Client: The target is Protein yippee-like, from Mesangiospermae.

Target sequence: MAEVVGPRIYSCYNCRNHVCLHDDIISKAFQGRHGRAFLFSHAMNIVVGPKEDRQLMTGLHTVADIYCGDCREVLGWKYERAYEETQKYKEGKFIFEKSKITKENW

Starting nanobody sequence: QVKLEESGGGLVQAGGSLRLSCAASGRTFSINTMGWFRQTPGKERELVAAITVLSGEPHYADSVKGRFTISRDNAKSTVYLQMNSLKPEDTAVYYCAAEPSPNEPKYWGPGTQVTVSS

Predicted starting complex, target first:
């Protein structure tokens, strides 16, 4: 009998809404306000907040906070635009702070 | 809160070298990027070099590429700027900076003077 292995889901820490997948992690080399943060290629069941331009030490970026679609807790941010070539891998990608997400049954 | 403290500045002749250090303390776990800016009187601070804390990827201003090297130690609470082939136009106050998440302002050190005599 083969065991079916489903996707490794992260859920919102507050309301357990499914928001991202472990297999979508692009980079673990980020930090947020409360420690480690991961860059994800995709997000689900979230709301993207207002865009803001930020002059980071790695160049100009446009960023927006992301919120849980159900409970509206802030879960991280989205890189809407990155103007430096070395930073373009972040465009359209999502940061989730580890303290704001939890593993769902894995 | 993060506290930054620079050291290693001073007077040097053109063509010489200096090594700057910046020690970080406090909530350093929230810092994505550290590095240096420099400022001369009457001008805005300009980026010199930065390093991403977790990946170690360096970034340099064009004016210092090939002459300056940014690095961090294994403890990751201290970053270094090795400044070689110094020119009089490198004369400035050098400020250590630490950048948390994009939605937070940078932290700044008090600055250290670098003077390059011709």
């Amino acid at each position: 009998m083969a065991e079916v292995v489903g996707p490794r889901i992260y859920s919102c820490y507050n309301c357990r809404n499914h928001v991202c997948l472990h297999d979508d992690i692009i980079s673990k080399a980020f930090q947020g306000r409360h420690g480690r943060a991961f860059l994800f290629s995709h997000a689900m069941n979230i709301v993207v907040g207002p865009k803001e331009d930020r002059q980071l030490m790695t160049g100009l970026h446009t960023v927006a906070d992301i919120y849980c679609g159900d409970c509206r807790e802030v879960l991280g941010w989205k890189y809407e635009r990155a103007y430096e070539e070395t930073q373009k891998y972040k465009e359209g990608k999502f940061i989730f702070e580890k303290s704001k997400i939890t593993k769902e049954n894995w | 809160q993060v506290k930054l403290e620079e050291s290693g500045g001073g007077l040097v002749q053109a063509g010489g070298s200096l090594r700057l250090s910046c020690a970080a303390s406090g909530r350093t776990f929230s810092i994505n990027t550290m590095g240096w800016f420099r400022q001369t009187p009457g001008k805005e601070r300009e980026l010199v070099a930065a390093i991403t804390v977790l990946s170690g990827e360096p970034h340099y201003a064009d004016s210092v590429k090939g002459r300056f090297t940014i690095s961090r130690d294994n403890a990751k609470s201290t970053v270094y700027l090795q400044m070689n082939s110094l020119k009089p136009e490198d004369t400035a106050v050098y400020y250590c900076a630490a950048e948390p998440s994009p939605n937070e302002p940078k932290y700044w050190g008090p600055g250290t003077q670098v003077t390059v005599s011709s």

Consultant: Every structure and binding effect discussed here is inferred by computation, and none is measured.

Client: The first step is N32T, numbering sequentially along each chain. Is this variant predicted to be the better binder?

Consultant: No, it is predicted to be far worse. The binder's Asn32, in CDR1, lies against target Gln31 and hydrogen-bonds to its backbone. With threonine, no reliable binding arrangement emerges. Its shorter, branched side chain may be unable to reach that backbone.

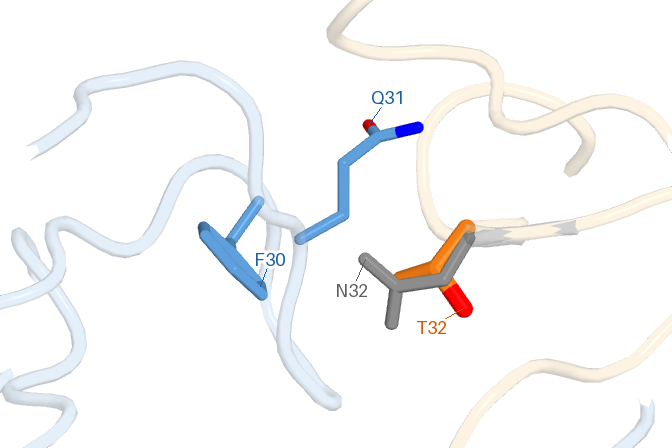
N32T near target Phe30 and Gln31, with the variant laid onto the earlier pose, the old side chain gray, the new one orange and target residues blue. Dashes in these pictures mark polar contacts in a single prediction; some don't hold up in repeat predictions, and the text doesn't count them.

Client: Does combining A50L and L54F in CDR2 sacrifice binding strength?

Consultant: Yes, predicted strength falls sharply. The binder's Ala50 sits against target Met57, and its Leu54 covers target Ala29, Phe30 and Gln31. Enlarging both leaves the nanobody without a convincing placement. Crowding is plausible, but this step cannot apportion the blame.

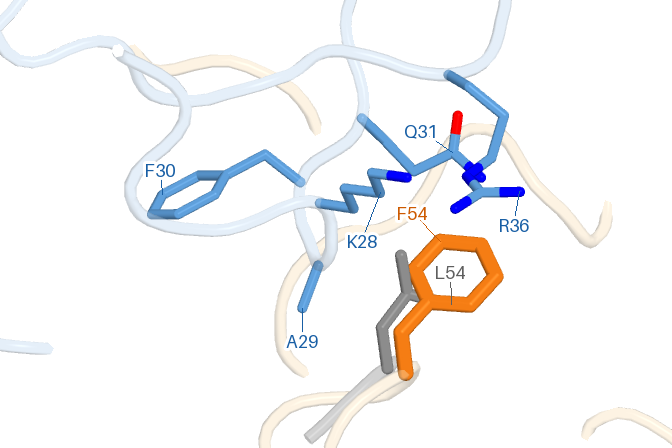
L54F with target Lys28, Ala29, Phe30, Gln31 and Arg36.

Client: Is E57S, also in CDR2, likely to strengthen binding?

Consultant: No, it is predicted to be about neutral. The binder's Glu57 only grazes target Thr86, and serine makes no lasting contact, so there seems little to lose or gain. The starting design remains the running best.

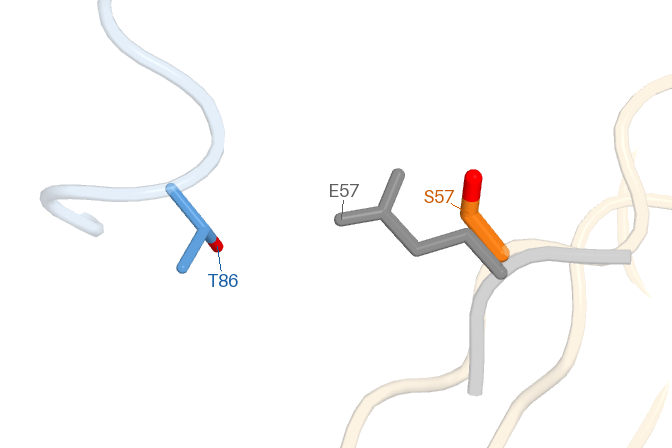
E57S with target Thr86.

Client: Is the E99M variant, in CDR3, predicted to be the better binder?

Consultant: No, predicted much worse. The binder's Glu99 rests against target Leu56 and Met57 and hydrogen-bonds to the Met57 backbone. The variant has no dependable pose. Methionine is similarly long but lacks the carboxylate, which suggests that hydrophobic contact alone is insufficient here.

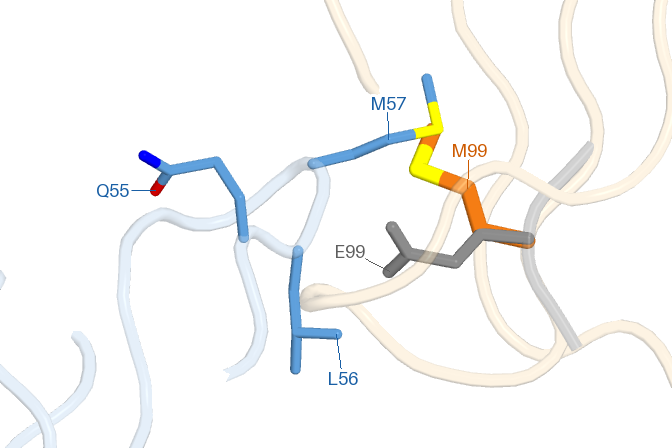
E99M laid onto the earlier pose, with target Gln55, Leu56 and Met57.

Client: Does E99R sacrifice binding strength?

Consultant: Yes, a large loss is predicted, and the complex again becomes uncertain. Arginine is longer than glutamate, oppositely charged and a hydrogen-bond donor, so it probably cannot replace an acceptor beside the backbone of target Met57.

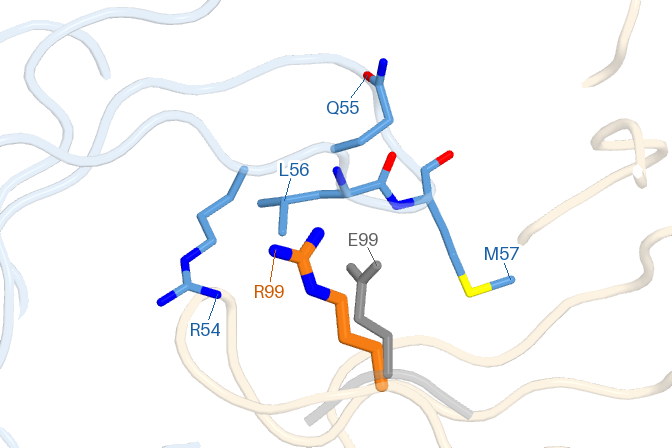
E99R laid onto the earlier pose, with target Arg54, Gln55, Leu56 and Met57.

Client: Is E99Q likely to strengthen binding?

Consultant: No, it is expected to weaken it greatly. Glutamine keeps nearly the shape of glutamate and can still accept hydrogen bonds, yet the fit against target Leu56 and Met57 gives way to an unsettled pose. The charged carboxylate itself may be what matters.

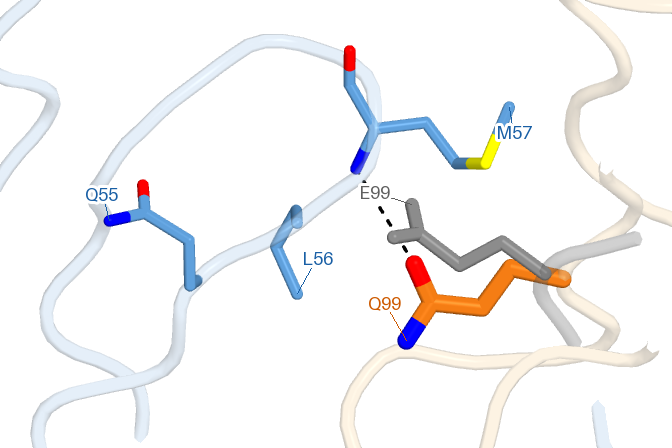
E99Q with target Gln55, Leu56 and Met57.

Client: Is the G35I variant, in CDR1, predicted to bind better?

Consultant: No, predicted far worse. The binder's Gly35 just brushes target Met57, and with isoleucine no clear docking emerges. That methionine is also surrounded by binder Thr33, Phe37, Leu47, Ala50 and Ala97, so a bulky side chain may fill space it needs.

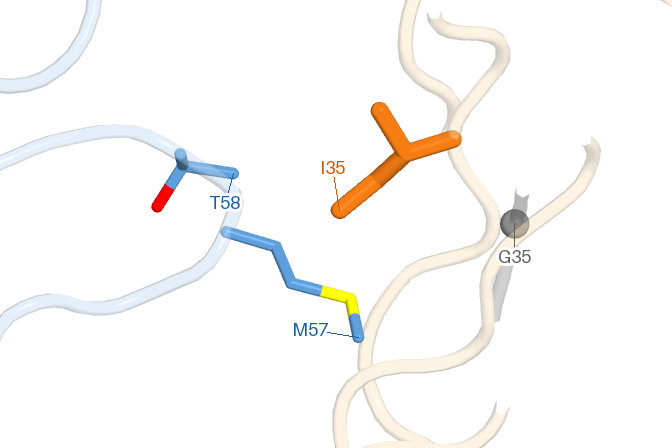
G35I with target Met57 and Thr58.

Client: Does L54F on its own sacrifice binding strength?

Consultant: Yes, predicted binding is weaker. Where leucine spans target Ala29, Phe30 and Gln31, phenylalanine only skims Phe30, and the backbone hydrogen bond from binder Ile31 to target Gln31 is lost. The rigid ring seems to fit this loop less well. The loss is smaller than with A50L included, suggesting that A50L does harm of its own in that pair.

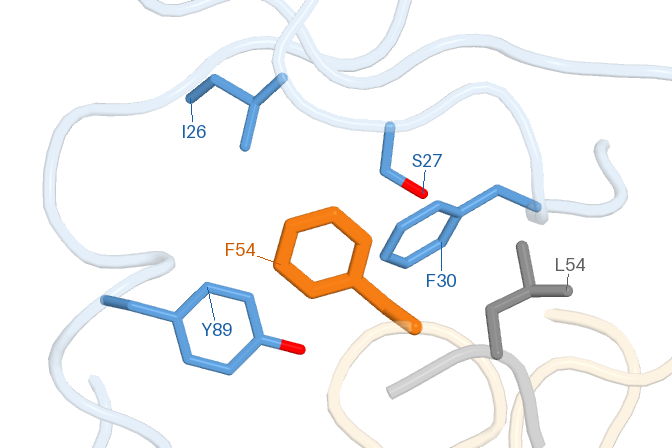
L54F with the old binder laid onto the new pose, showing target Ile26, Ser27, Phe30 and Tyr89.

Client: Is L54V likely to strengthen binding?

Consultant: No, the predicted effect is roughly neutral. Valine keeps contact with target Ala29 and Gln31 but gives up Phe30. Binder Ile31 loses its hydrogen bond here too, so that loss alone is unlikely to explain the phenylalanine result. A smaller aliphatic residue seems tolerated, though the running best keeps leucine.

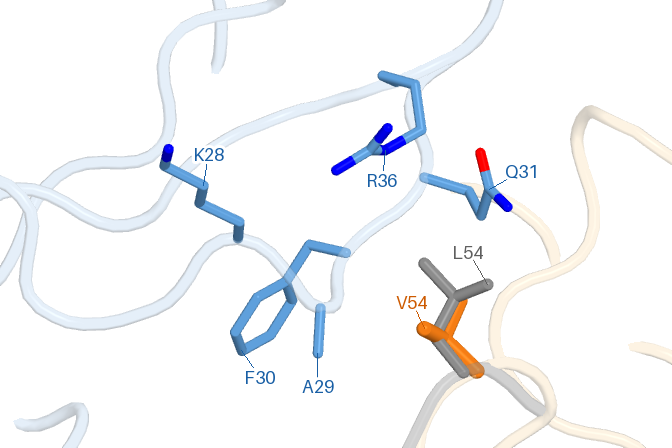
L54V with target Lys28, Ala29, Phe30, Gln31 and Arg36.

Client: Is the variant with N32H in CDR1 and S55F in CDR2 predicted to be the better binder?

Consultant: No, predicted much worse. The binder's Asn32 bonds to the backbone of target Gln31, while its Ser55 scarcely reaches target Ala29. With rings at both positions, the nanobody cannot be placed with confidence. Losing the asparagine is a reasonable suspect given N32T, but the two effects are not separated.

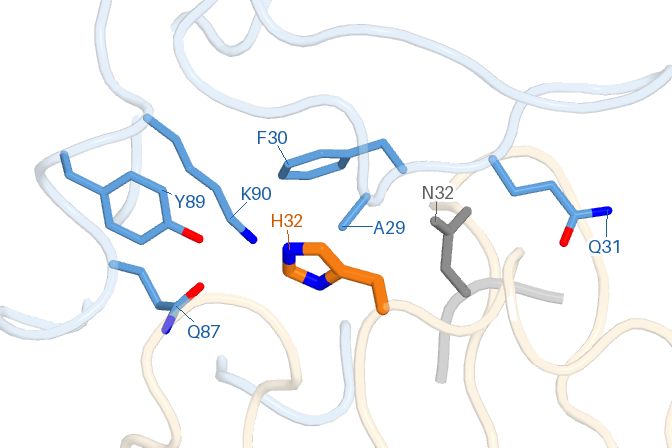
N32H with target Ala29, Phe30, Gln31, Gln87, Tyr89 and Lys90.

Client: Does S101T, in CDR3, sacrifice binding strength?

Consultant: No, predicted strength improves. The binder's Ser101 contacts target Trp77; threonine keeps that contact and also reaches target Gly32 and Arg33. Its extra methyl group probably fills space beside that loop while the hydroxyl is retained. Although binder Ile31 loses its backbone hydrogen bond to target Gln31, this variant becomes the running best.

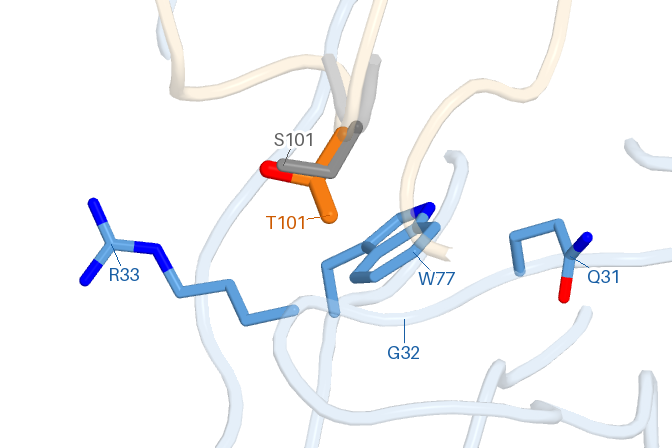
S101T with target Gln31, Gly32, Arg33 and Trp77.

Client: On that background, is E99V likely to strengthen binding?

Consultant: No, it is predicted to weaken it severely. Valine is short and nonpolar, with no side-chain group to bond to the backbone of target Met57, and no trustworthy pose results. Like the other replacements here, it points to a need for the carboxylate, and binder Glu99 stays.

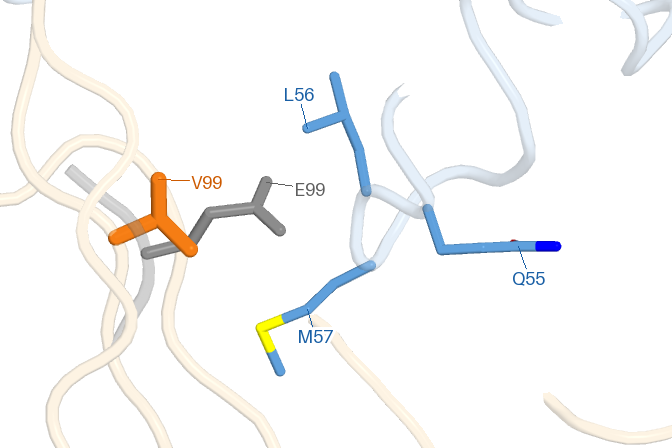
E99V laid onto the earlier pose, with target Gln55, Leu56 and Met57.

Client: Is the K106F variant, in CDR3, predicted to be the better binder?

Consultant: Yes, predicted better. The binder's Lys106 hydrogen-bonds to the backbone of target Gln55 and leans on Met57. Phenylalanine gives up that bond but lies against both target Leu56 and Met57, while binder Ala97 loses its Met57 contact. Covering these hydrophobic residues with a ring apparently outweighs the losses. K106F joins S101T in the running best.

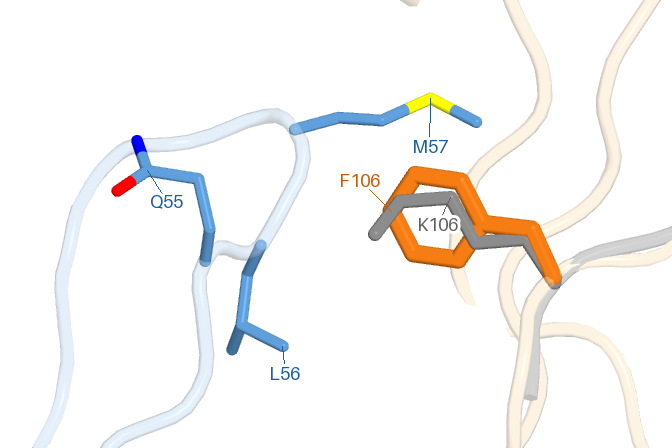
K106F with target Gln55, Leu56 and Met57.

Client: Does pairing L54F with F106R sacrifice binding strength?

Consultant: Yes, the predicted loss is large. In the running best, binder Leu54 contacts target Ala29, Phe30, Gln31 and Arg36; phenylalanine keeps only Ala29 and Gln31. Binder Arg106 restores the bond to the target's Gln55 backbone, and binder Ala97 regains Met57, but the ring's cover of target Leu56 and Met57 is gone. Both substitutions may contribute, and neither is kept.

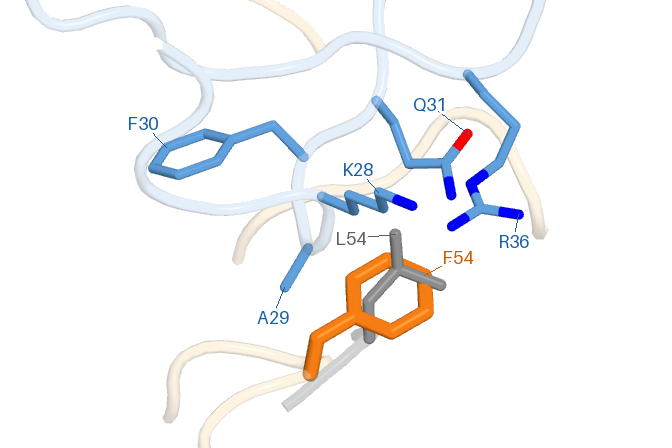
L54F beside target Lys28, Ala29, Phe30, Gln31 and Arg36.

Client: Are T52E in CDR2 and N103S in CDR3 together likely to strengthen binding?

Consultant: Yes, stronger binding is predicted. The binder's Thr52 has no steady contact, whereas glutamate reaches target Thr58. The binder's Asn103 hydrogen-bonds to target Asp65, whereas serine only brushes Arg33, Arg54 and Asp65. The new contact may outweigh the lost bond, or serine may let CDR3 settle better; neither substitution can be credited alone. Both enter the running best.

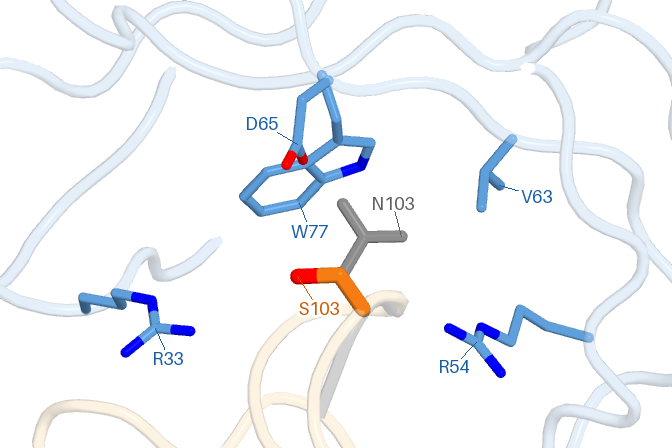
N103S with target Arg33, Arg54, Val63, Asp65 and Trp77.

Client: Is the S103G variant predicted to bind better?

Consultant: No, predicted far worse, so serine stays. Of its light contacts with target Arg33, Arg54 and Asp65, glycine retains only Arg54, which hardly explains so large a drop. However, neighbouring binder Pro102 also loses a backbone hydrogen bond to target Arg54. Glycine's flexibility may loosen this part of CDR3.

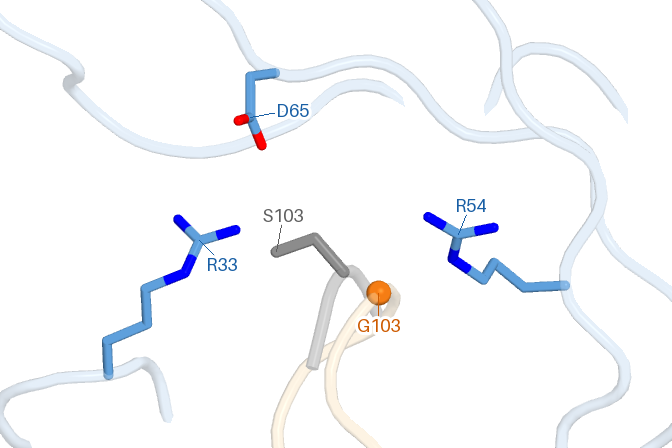
S103G with target Arg33, Arg54 and Asp65.

Client: Does P58T, in CDR2, sacrifice binding strength?

Consultant: No, predicted strength is about preserved. Neither proline nor threonine at this binder position makes sustained contact with the target, which fits the lack of effect. The running best is unchanged.

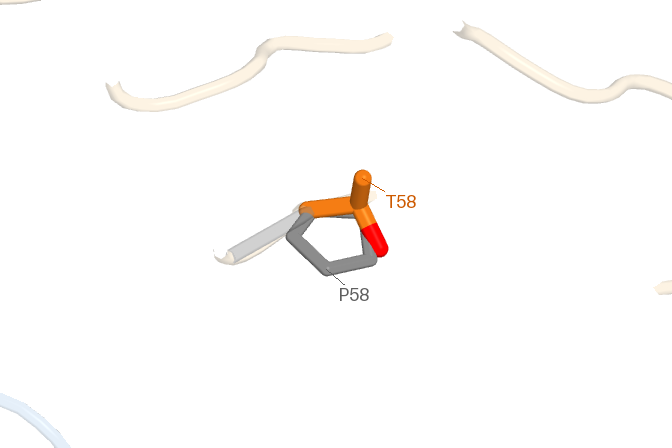
P58T, with no target residue close enough to be drawn.

Client: Are S30W and T33P, both in CDR1, likely to strengthen binding?

Consultant: No, they are expected to weaken it greatly. The binder's Ser30 rests on target Arg33 and its Thr33 on target Met57, but the variant finds no reliable placement. Tryptophan may be too bulky, or proline may distort the backbone near Met57. The pair leaves that unresolved, and neither is carried forward.

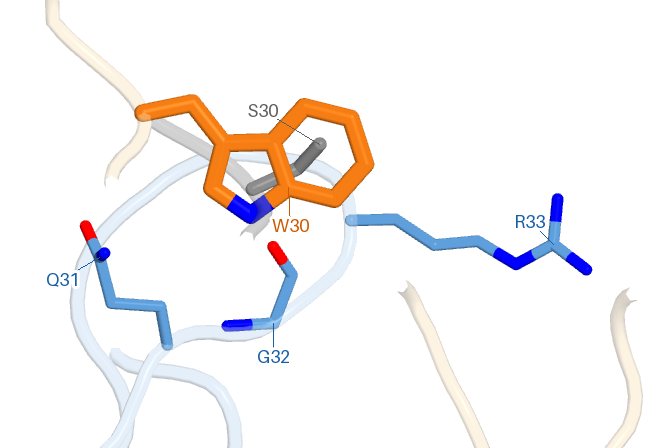
S30W laid onto the earlier pose, with target Gln31, Gly32 and Arg33.

Client: Which design is the best overall?

Consultant: The one carrying T52E, S101T, N103S and K106F. It is predicted to bind far better than the starting nanobody, and its interface is modelled with confidence.

Final sequence: QVKLEESGGGLVQAGGSLRLSCAASGRTFSINTMGWFRQTPGKERELVAAIEVLSGEPHYADSVKGRFTISRDNAKSTVYLQMNSLKPEDTAVYYCAAEPTPSEPFYWGPGTQVTVSS

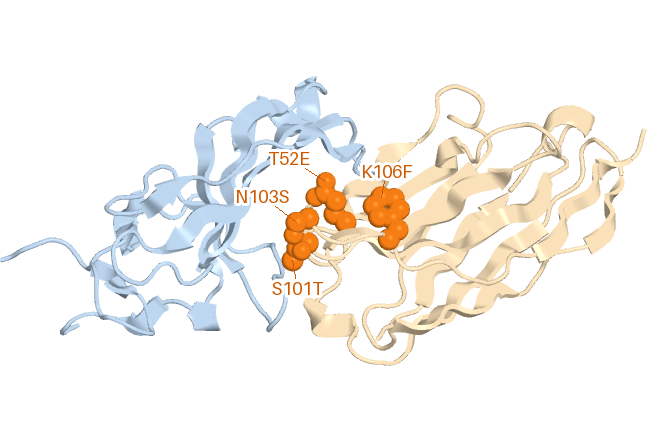
The whole final complex, with the target pale blue, the binder pale orange and the side chains that differ from the start as orange spheres.

Client: What does this target want from a binder?

Consultant: The predictions favor a snug, largely hydrophobic enclosure for target Met57, formed by binder Thr33, Ala50, Phe106 and the framework residues Phe37 and Leu47, with Gly35 apparently leaving room. At binder position 106, they prefer an aromatic ring that also covers target Leu56 to a long, positive side chain. At 99, they favor glutamate, bonded to the Met57 backbone, over methionine, arginine, valine and even glutamine.

Along the target loop from Ala29 to Arg36, they favor binder Asn32 for its bond to the Gln31 backbone, and leucine or valine at binder position 54. In CDR3, they favor Thr101 bridging that loop and target Trp77, with binder Pro102 against target Leu56, Val63 and Trp77. Binder Ser103 and Glu52, the latter meeting target Thr58, are favored as a pair.

The substitutions at binder positions 57 and 58 make little predicted difference. The changes to avoid, by these predictions, are replacing the binder's Glu99 or Asn32, adding bulk at 35 and probably 50, placing phenylalanine at 54 or glycine at 103, and combining S30W with T33P.